# Mutations in a minibinder designed against biotin carboxyl carrier protein

The target is the biotin carboxyl carrier protein subunit of acetyl-CoA carboxylase from Pseudomonadota.

Target sequence: MKSVSIKSEITGTVCSIVAAVGQQVEEDDIIVLIESMKMEIPAQAPCAGIITQILPQEGDLINEDDVIAIIEAP

Starting binder sequence: SSARVRRIKALARELFRYLVTHVRMSDDEYAVLERLLSKIESIDESSSYSEARRLLRLMAFLAAALIERERRRRRAAR

Here is the predicted structure of the unmutated complex.
């Protein structure tokens, strides 16, 4: 299995954490919603796998290229 | 897969040109869209179709919101 990092593509505030540690996800499943430009912008899984970490909390500022979550992929 | 990445880059360029031509954007909005285009252009065509697709989807999501805002602005200004 390989460790895959999910990074934010934008700077914003985490407004919702949709997925949970231990959850099986598929490619494009939403992990968190980030508020920026008055929009809720999804950060999505790049591949199938199991989420092992979710780094931010709701309300946290996240910068472009910050790691949001880690997935263990087959 | 390189052909799909090249197509994604071409679509991103066309979308950006459309936005710059037709939509009033703040400096911050412009910077985000320009950065997304730059990321897409930098993708190695041989290796990262999924990444290119995700970035284009994000760009398209933002573009749709900005285009709808511009349509509302033009209606309100009449």

All structures and binding effects are computed, not measured, and may be mistaken.

## 1. D28E

D28E is predicted to strengthen binding relative to the starting design. In binder helix 2, Asp28 has no stable contact with the target, whereas Glu28 rests against target Met37. The charge is unchanged, so the benefit probably comes from the extra methylene group, which lets the side chain reach the methionine. This mutant becomes the current lead.

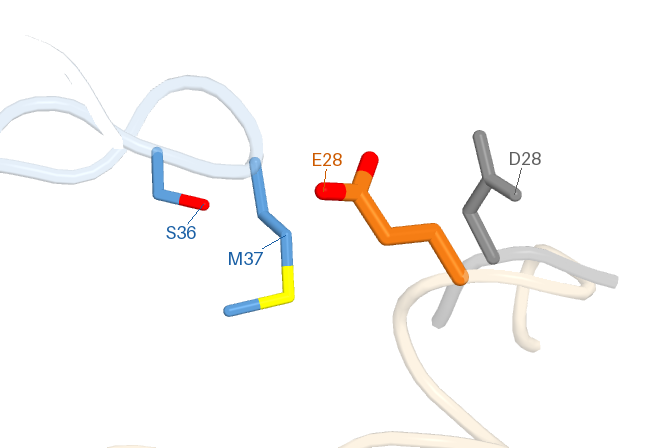
D28E is shown with the old side chain in gray, the new one in orange, and target Ser36 and Met37 in blue. Here and below, any dashes link polar atoms that lie close in one sampled model; some don't hold up in repeat predictions, and the text doesn't count them.

## 2. V32L+R57H

With V32L+R57H, computed binding goes down sharply. In binder helix 2, Leu32 keeps the valine's contact with target Met37 and also reaches Ile10. In helix 3, His57 only grazes target Asp28, with which Arg57 forms a salt bridge. Binder Phe61 gains contact with target Glu40, while binder Leu66 loses target Met39. The larger leucine may shift how the helices sit, but its effect cannot be separated from the histidine's. Neither mutation is kept.

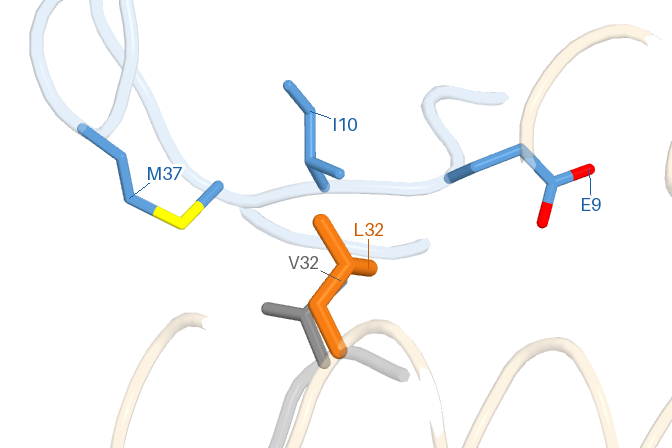
V32L is shown with target Glu9, Ile10 and Met37.

## 3. R53G+F61Y

The R53G+F61Y mutant is a poorer predicted binder than the current lead. Glycine removes the salt bridges from binder Arg53 to target Glu27 and Asp28, and may also destabilize helix 3. Farther along that helix, Tyr61 retains contact with target Pro42 but exchanges the phenylalanine's packing against Ile41 for a hydrogen bond to the Glu40 backbone. Either mutation could be responsible, and both are dropped.

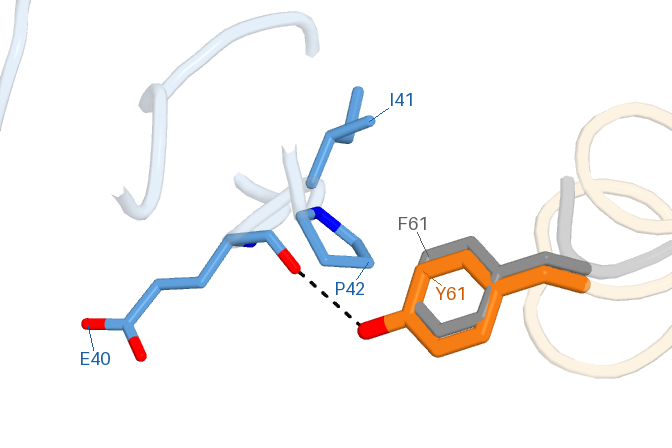
F61Y is shown with target Glu40, Ile41 and Pro42.

## 4. R54I

R54I is expected to reduce affinity greatly. Arg54, in binder helix 3, lies against target Pro46 and donates a hydrogen bond to its backbone. Isoleucine still touches the proline but has no side-chain donor, which suggests that nonpolar contact alone is insufficient here. Arg54 stays.

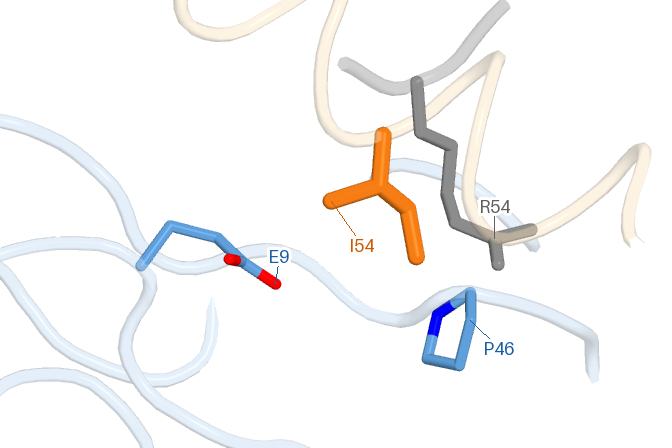
R54I is shown with target Glu9 and Pro46.

## 5. K39R

K39R is predicted to weaken binding. In the current lead, Lys39 of helix 2 forms a salt bridge with target Glu9. Arg39 loses this pairing and merely brushes target Glu64 and Asp65. Both residues are positive, so the broader guanidinium group may fit this acidic patch less well than the compact amine of lysine. The lysine is retained.

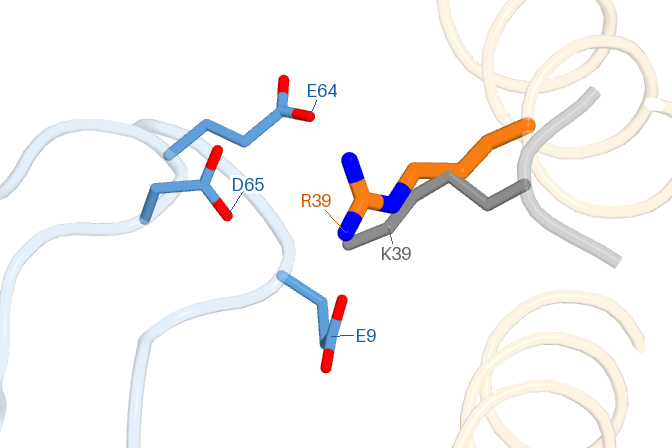
K39R is shown with target Glu9, Glu64 and Asp65.

## 6. R57A

R57A leaves computed binding essentially unchanged. Alanine removes the salt bridge between this helix 3 position and target Asp28 and offers nothing in its place. That bridge appears dispensable, perhaps because binder Arg53 also pairs with the same aspartate. Its loss alone is therefore unlikely to explain mutant 2. The current lead keeps Arg57.

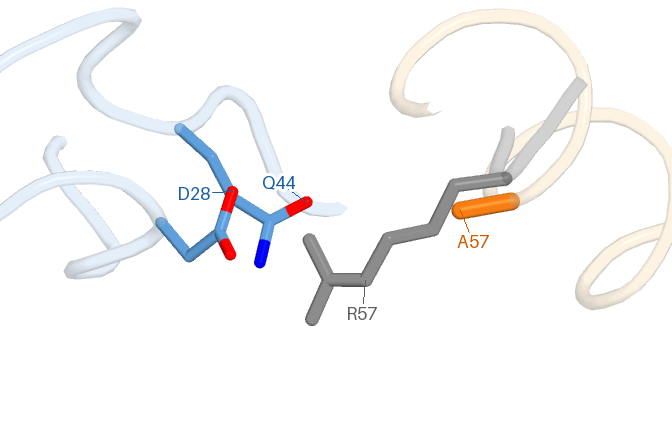
R57A is shown with target Asp28 and Gln44.

## 7. E51R+A60E

With E51R+A60E, computed binding goes up. Both positions lie in binder helix 3, and neither original residue engages the target. Arg51 now forms a salt bridge with target Glu9, while Glu60 remains without a target partner. Binder Lys39 also gains a hydrogen bond to the target Glu9 backbone and packing against Glu64. Replacing a negative charge with a positive one near Glu9 is a plausible explanation, although the mutations are not tested separately. Both enter the current lead.

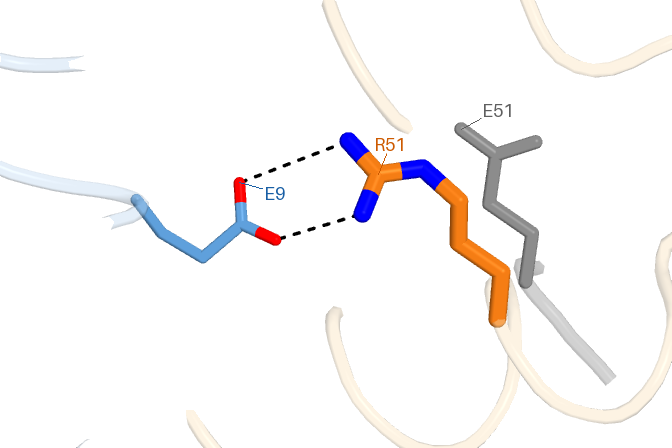
E51R is shown with target Glu9.

## 8. K39R

In the updated background, K39R is predicted to weaken binding substantially. Binder Arg39 preserves the lysine's salt bridges to target Glu9, Glu64 and Asp65 and its packing against Glu64, but lacks the hydrogen bond to the Glu9 backbone. A new contact between binder Leu66 and target Met37 does not compensate. Together with mutant 5, this suggests that side-chain geometry matters at position 39 even when charge is conserved. Lys39 stays.

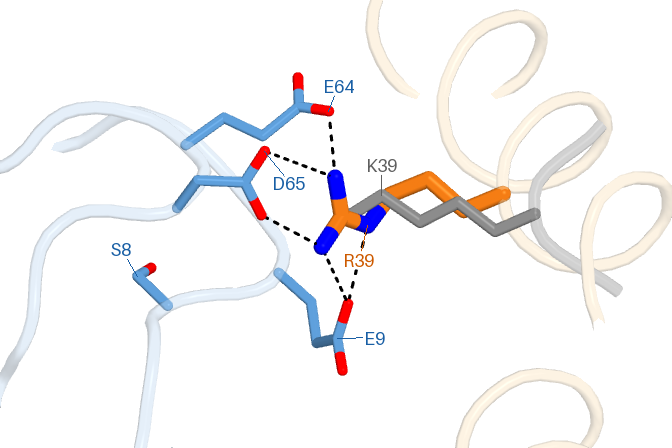
K39R is shown with target Ser8, Glu9, Glu64 and Asp65.

## 9. L62I

L62I is expected to enhance affinity. Leu62, in binder helix 3, sits against target Met37 and Ile41, and isoleucine keeps these neighbors while adding Met39. The two side chains are the same size, so moving the branch point toward the backbone probably gives a closer fit to this hydrophobic surface. Ile62 is carried forward.

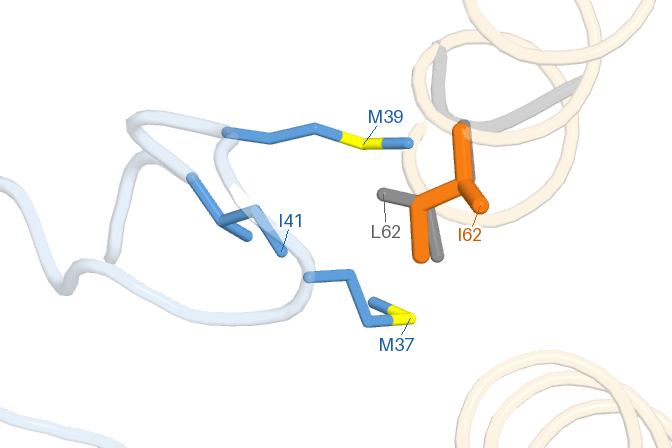
L62I is shown with target Met37, Met39 and Ile41.

## 10. V32T+E68A

The V32T+E68A mutant is predicted to bind about as well as the current lead. Binder Thr32, similar in shape to valine, maintains contact with target Met37 and adds Ile10. Position 68 in helix 3 has no lasting target contact with either side chain. Binder Lys39 gains packing against target Glu9, yet the added contacts bring no evident net benefit. Neither mutation is adopted.

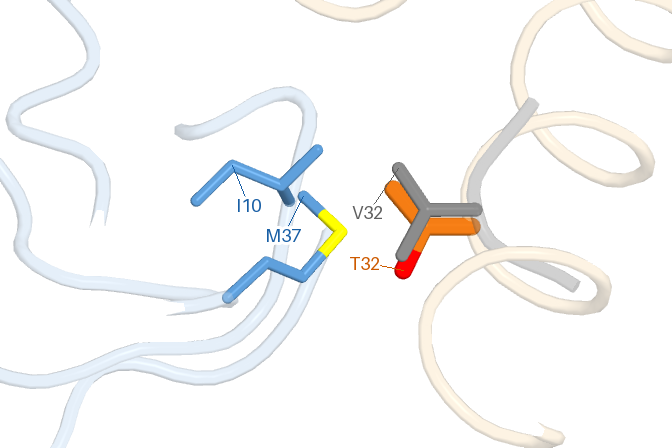
V32T is shown with target Ile10 and Met37.

## 11. S46E

S46E has little effect on computed binding. Position 46 lies in a binder loop, where neither serine nor glutamate engages the target. The added negative charge is presumably too far from the target's acidic residues to matter, and the current lead is unchanged.

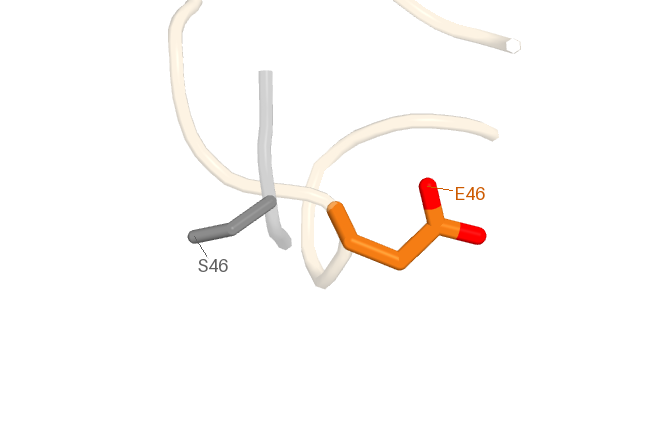
S46E is shown, with no target residue near enough to draw.

## 12. L58Y+L66M

L58Y+L66M yields a poorer predicted binder. In binder helix 3, Leu58 touches target Glu9, and the bulkier tyrosine extends to Ile10 and Ile41 as well. However, Met66 only skims target Met39, against which Leu66 rests, and binder Ser50 loses its hydrogen bond to target Glu27. The ring may displace the helix, or the flexible methionine may pack less well than leucine. Both mutations are discarded.

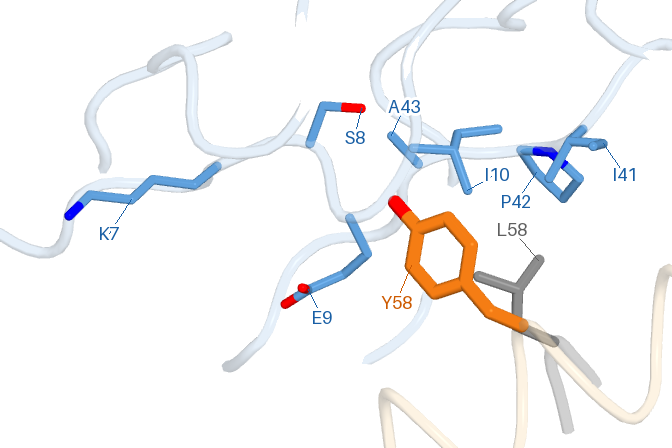
L58Y is shown with nearby target residues, including Glu9, Ile10 and Ile41.

## 13. T21E

T21E is not expected to alter affinity appreciably. This position in binder helix 1 makes no persistent target contact as threonine or glutamate, which probably explains its tolerance of a new charge. Thr21 is retained.

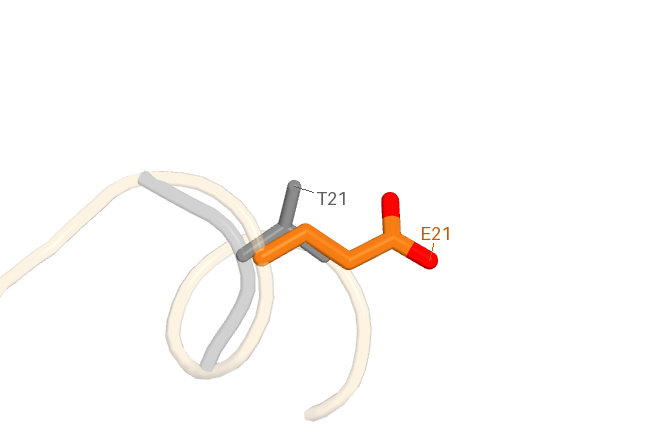
T21E is shown, with no target residue in drawing range.

## 14. A10V

With A10V, computed binding stays about level. Valine adds nonpolar bulk to binder helix 1 but, like alanine, does not engage the target. The result is consistent with this helix lying outside the interface, and the mutation is not kept.

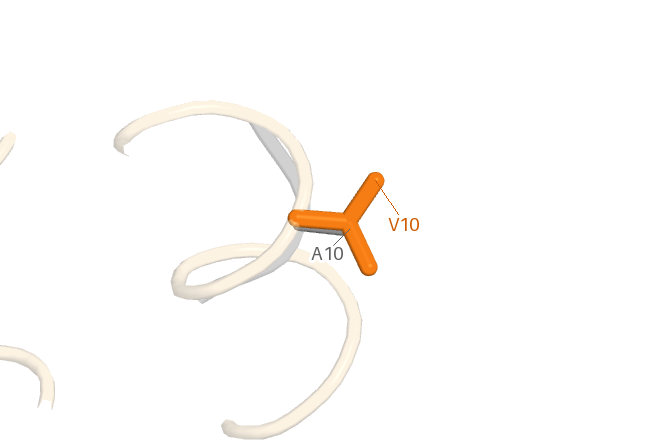
A10V is shown without target residues, as none lies close by.

## 15. V32T+A65H

V32T+A65H is predicted to leave binding much as it is. Binder Thr32 preserves the valine's contact with target Met37, and His65 in helix 3 lies against target Met39, as alanine does. Unless opposing effects cancel, position 32 accepts a polar residue of similar size and position 65 has room for a ring. The current lead is retained.

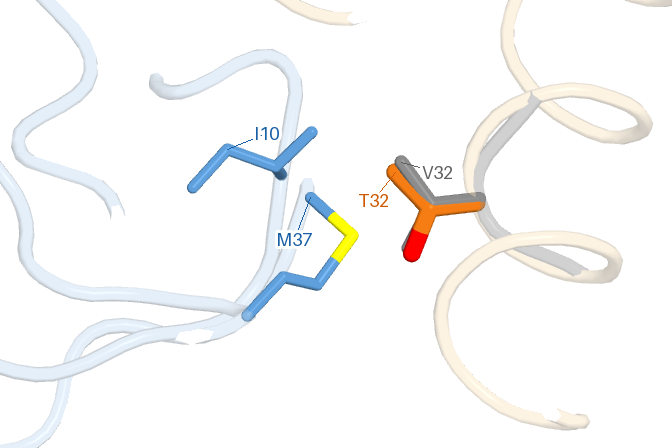
V32T is shown beside target Ile10 and Met37.

## 16. E28R

The E28R mutant is a comparable predicted binder to the current lead. In helix 2, the contact of Glu28 with target Met37 gives way to hydrogen bonds from Arg28 to target Ser36 and the Thr11 backbone. These interactions seem to substitute for one another. Considered alongside D28E, the result suggests that reach matters more than charge here. Glu28 stays.

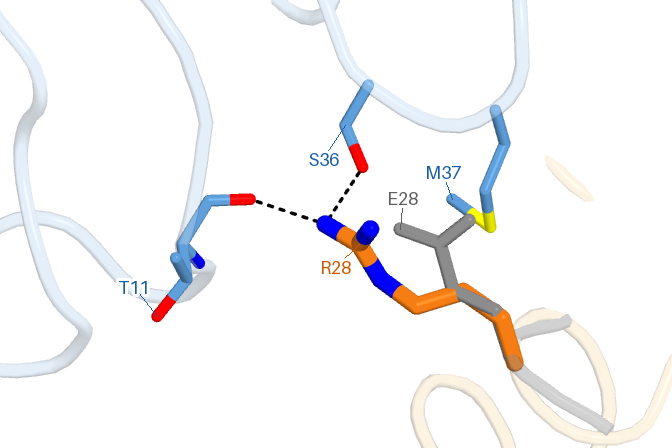
E28R is shown with target Thr11, Ser36 and Met37.

## 17. R35W+R57H

R35W+R57H is expected to reduce affinity markedly. In binder helix 2, Trp35 lies against target Glu9 and Glu64 and hydrogen-bonds to Glu64, but cannot reproduce the arginine's salt bridge to it. Binder His57 loses the bridge to target Asp28 and makes only marginal contact with Gln44.

Because R57A is tolerated, the lost charge at position 35 is a reasonable suspect. However, R57H also accompanies the large decline in mutant 2, so histidine itself may be unfavorable. Neither mutation is kept.

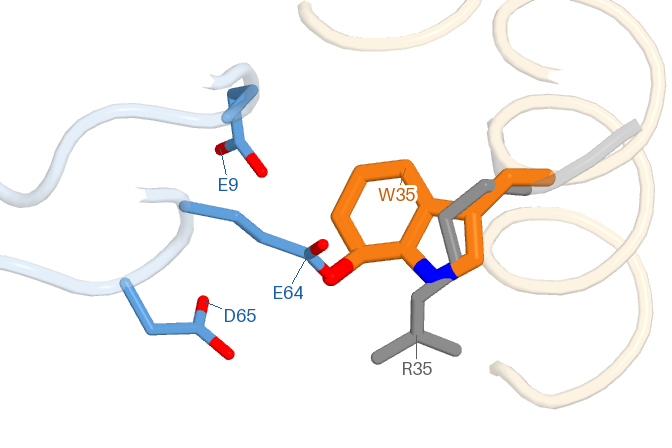
R35W is shown with target Glu9, Glu64 and Asp65.

## 18. R51Y

With R51Y, computed binding holds roughly steady. Tyrosine replaces the salt bridge from binder helix 3 to target Glu9 with a hydrogen bond and packing against the same residue. A positive charge thus seems unnecessary at position 51, where engaging Glu9, or simply removing the original glutamate, may suffice. Arg51 is retained.

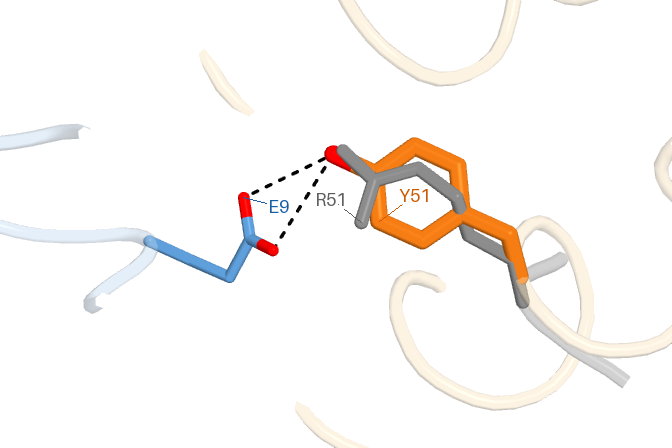
R51Y is shown with target Glu9.

## Final design

The best design overall carries D28E+E51R+A60E+L62I. It is a far better predicted binder than the starting design, and its interface is modelled with confidence.

Final binder sequence: SSARVRRIKALARELFRYLVTHVRMSDEEYAVLERLLSKIESIDESSSYSRARRLLRLMEFIAAALIERERRRRRAAR

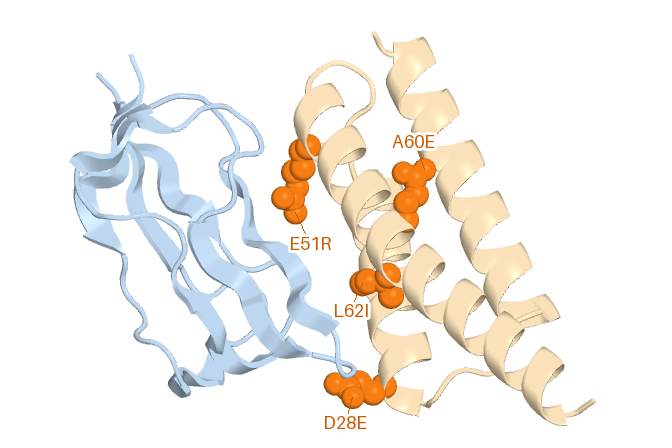
The final complex is shown with the target in pale blue, the binder in pale orange, and side chains that differ from the start as orange spheres.

## What the target wants from a binder

The predictions favor basic and hydrogen-bonding side chains on binder helices 2 and 3, facing the target's acidic loops. The clearest preferences are for Lys39 at target Glu9, Glu64 and Asp65, and for Arg54 at target Glu27 and the Pro46 backbone. Binder Arg35, paired with target Glu64, and Arg53, paired with target Glu27 and Asp28, also seem worth preserving, although the evidence comes from double mutants. Binder position 51 can meet target Glu9 with arginine or tyrosine, while Arg57 can give way to alanine.

Against target Met37, Met39, Ile41 and Pro42, the predictions favor closely fitting nonpolar residues, particularly Ile62, surrounded in the final binder by Phe61, Ala65 and Leu66. A long side chain suits binder position 28, and a small branched one appears to suit position 32.

The changes to avoid are arginine at binder position 39 and loss of the hydrogen-bond donor at 54. Added bulk at 32 or 58, Trp35, Gly53, His57, Tyr61 and Met66 call for caution, since each appears only in a pair predicted to weaken binding. Extra contacts do not reliably raise predicted affinity, especially when existing interactions are lost along the way.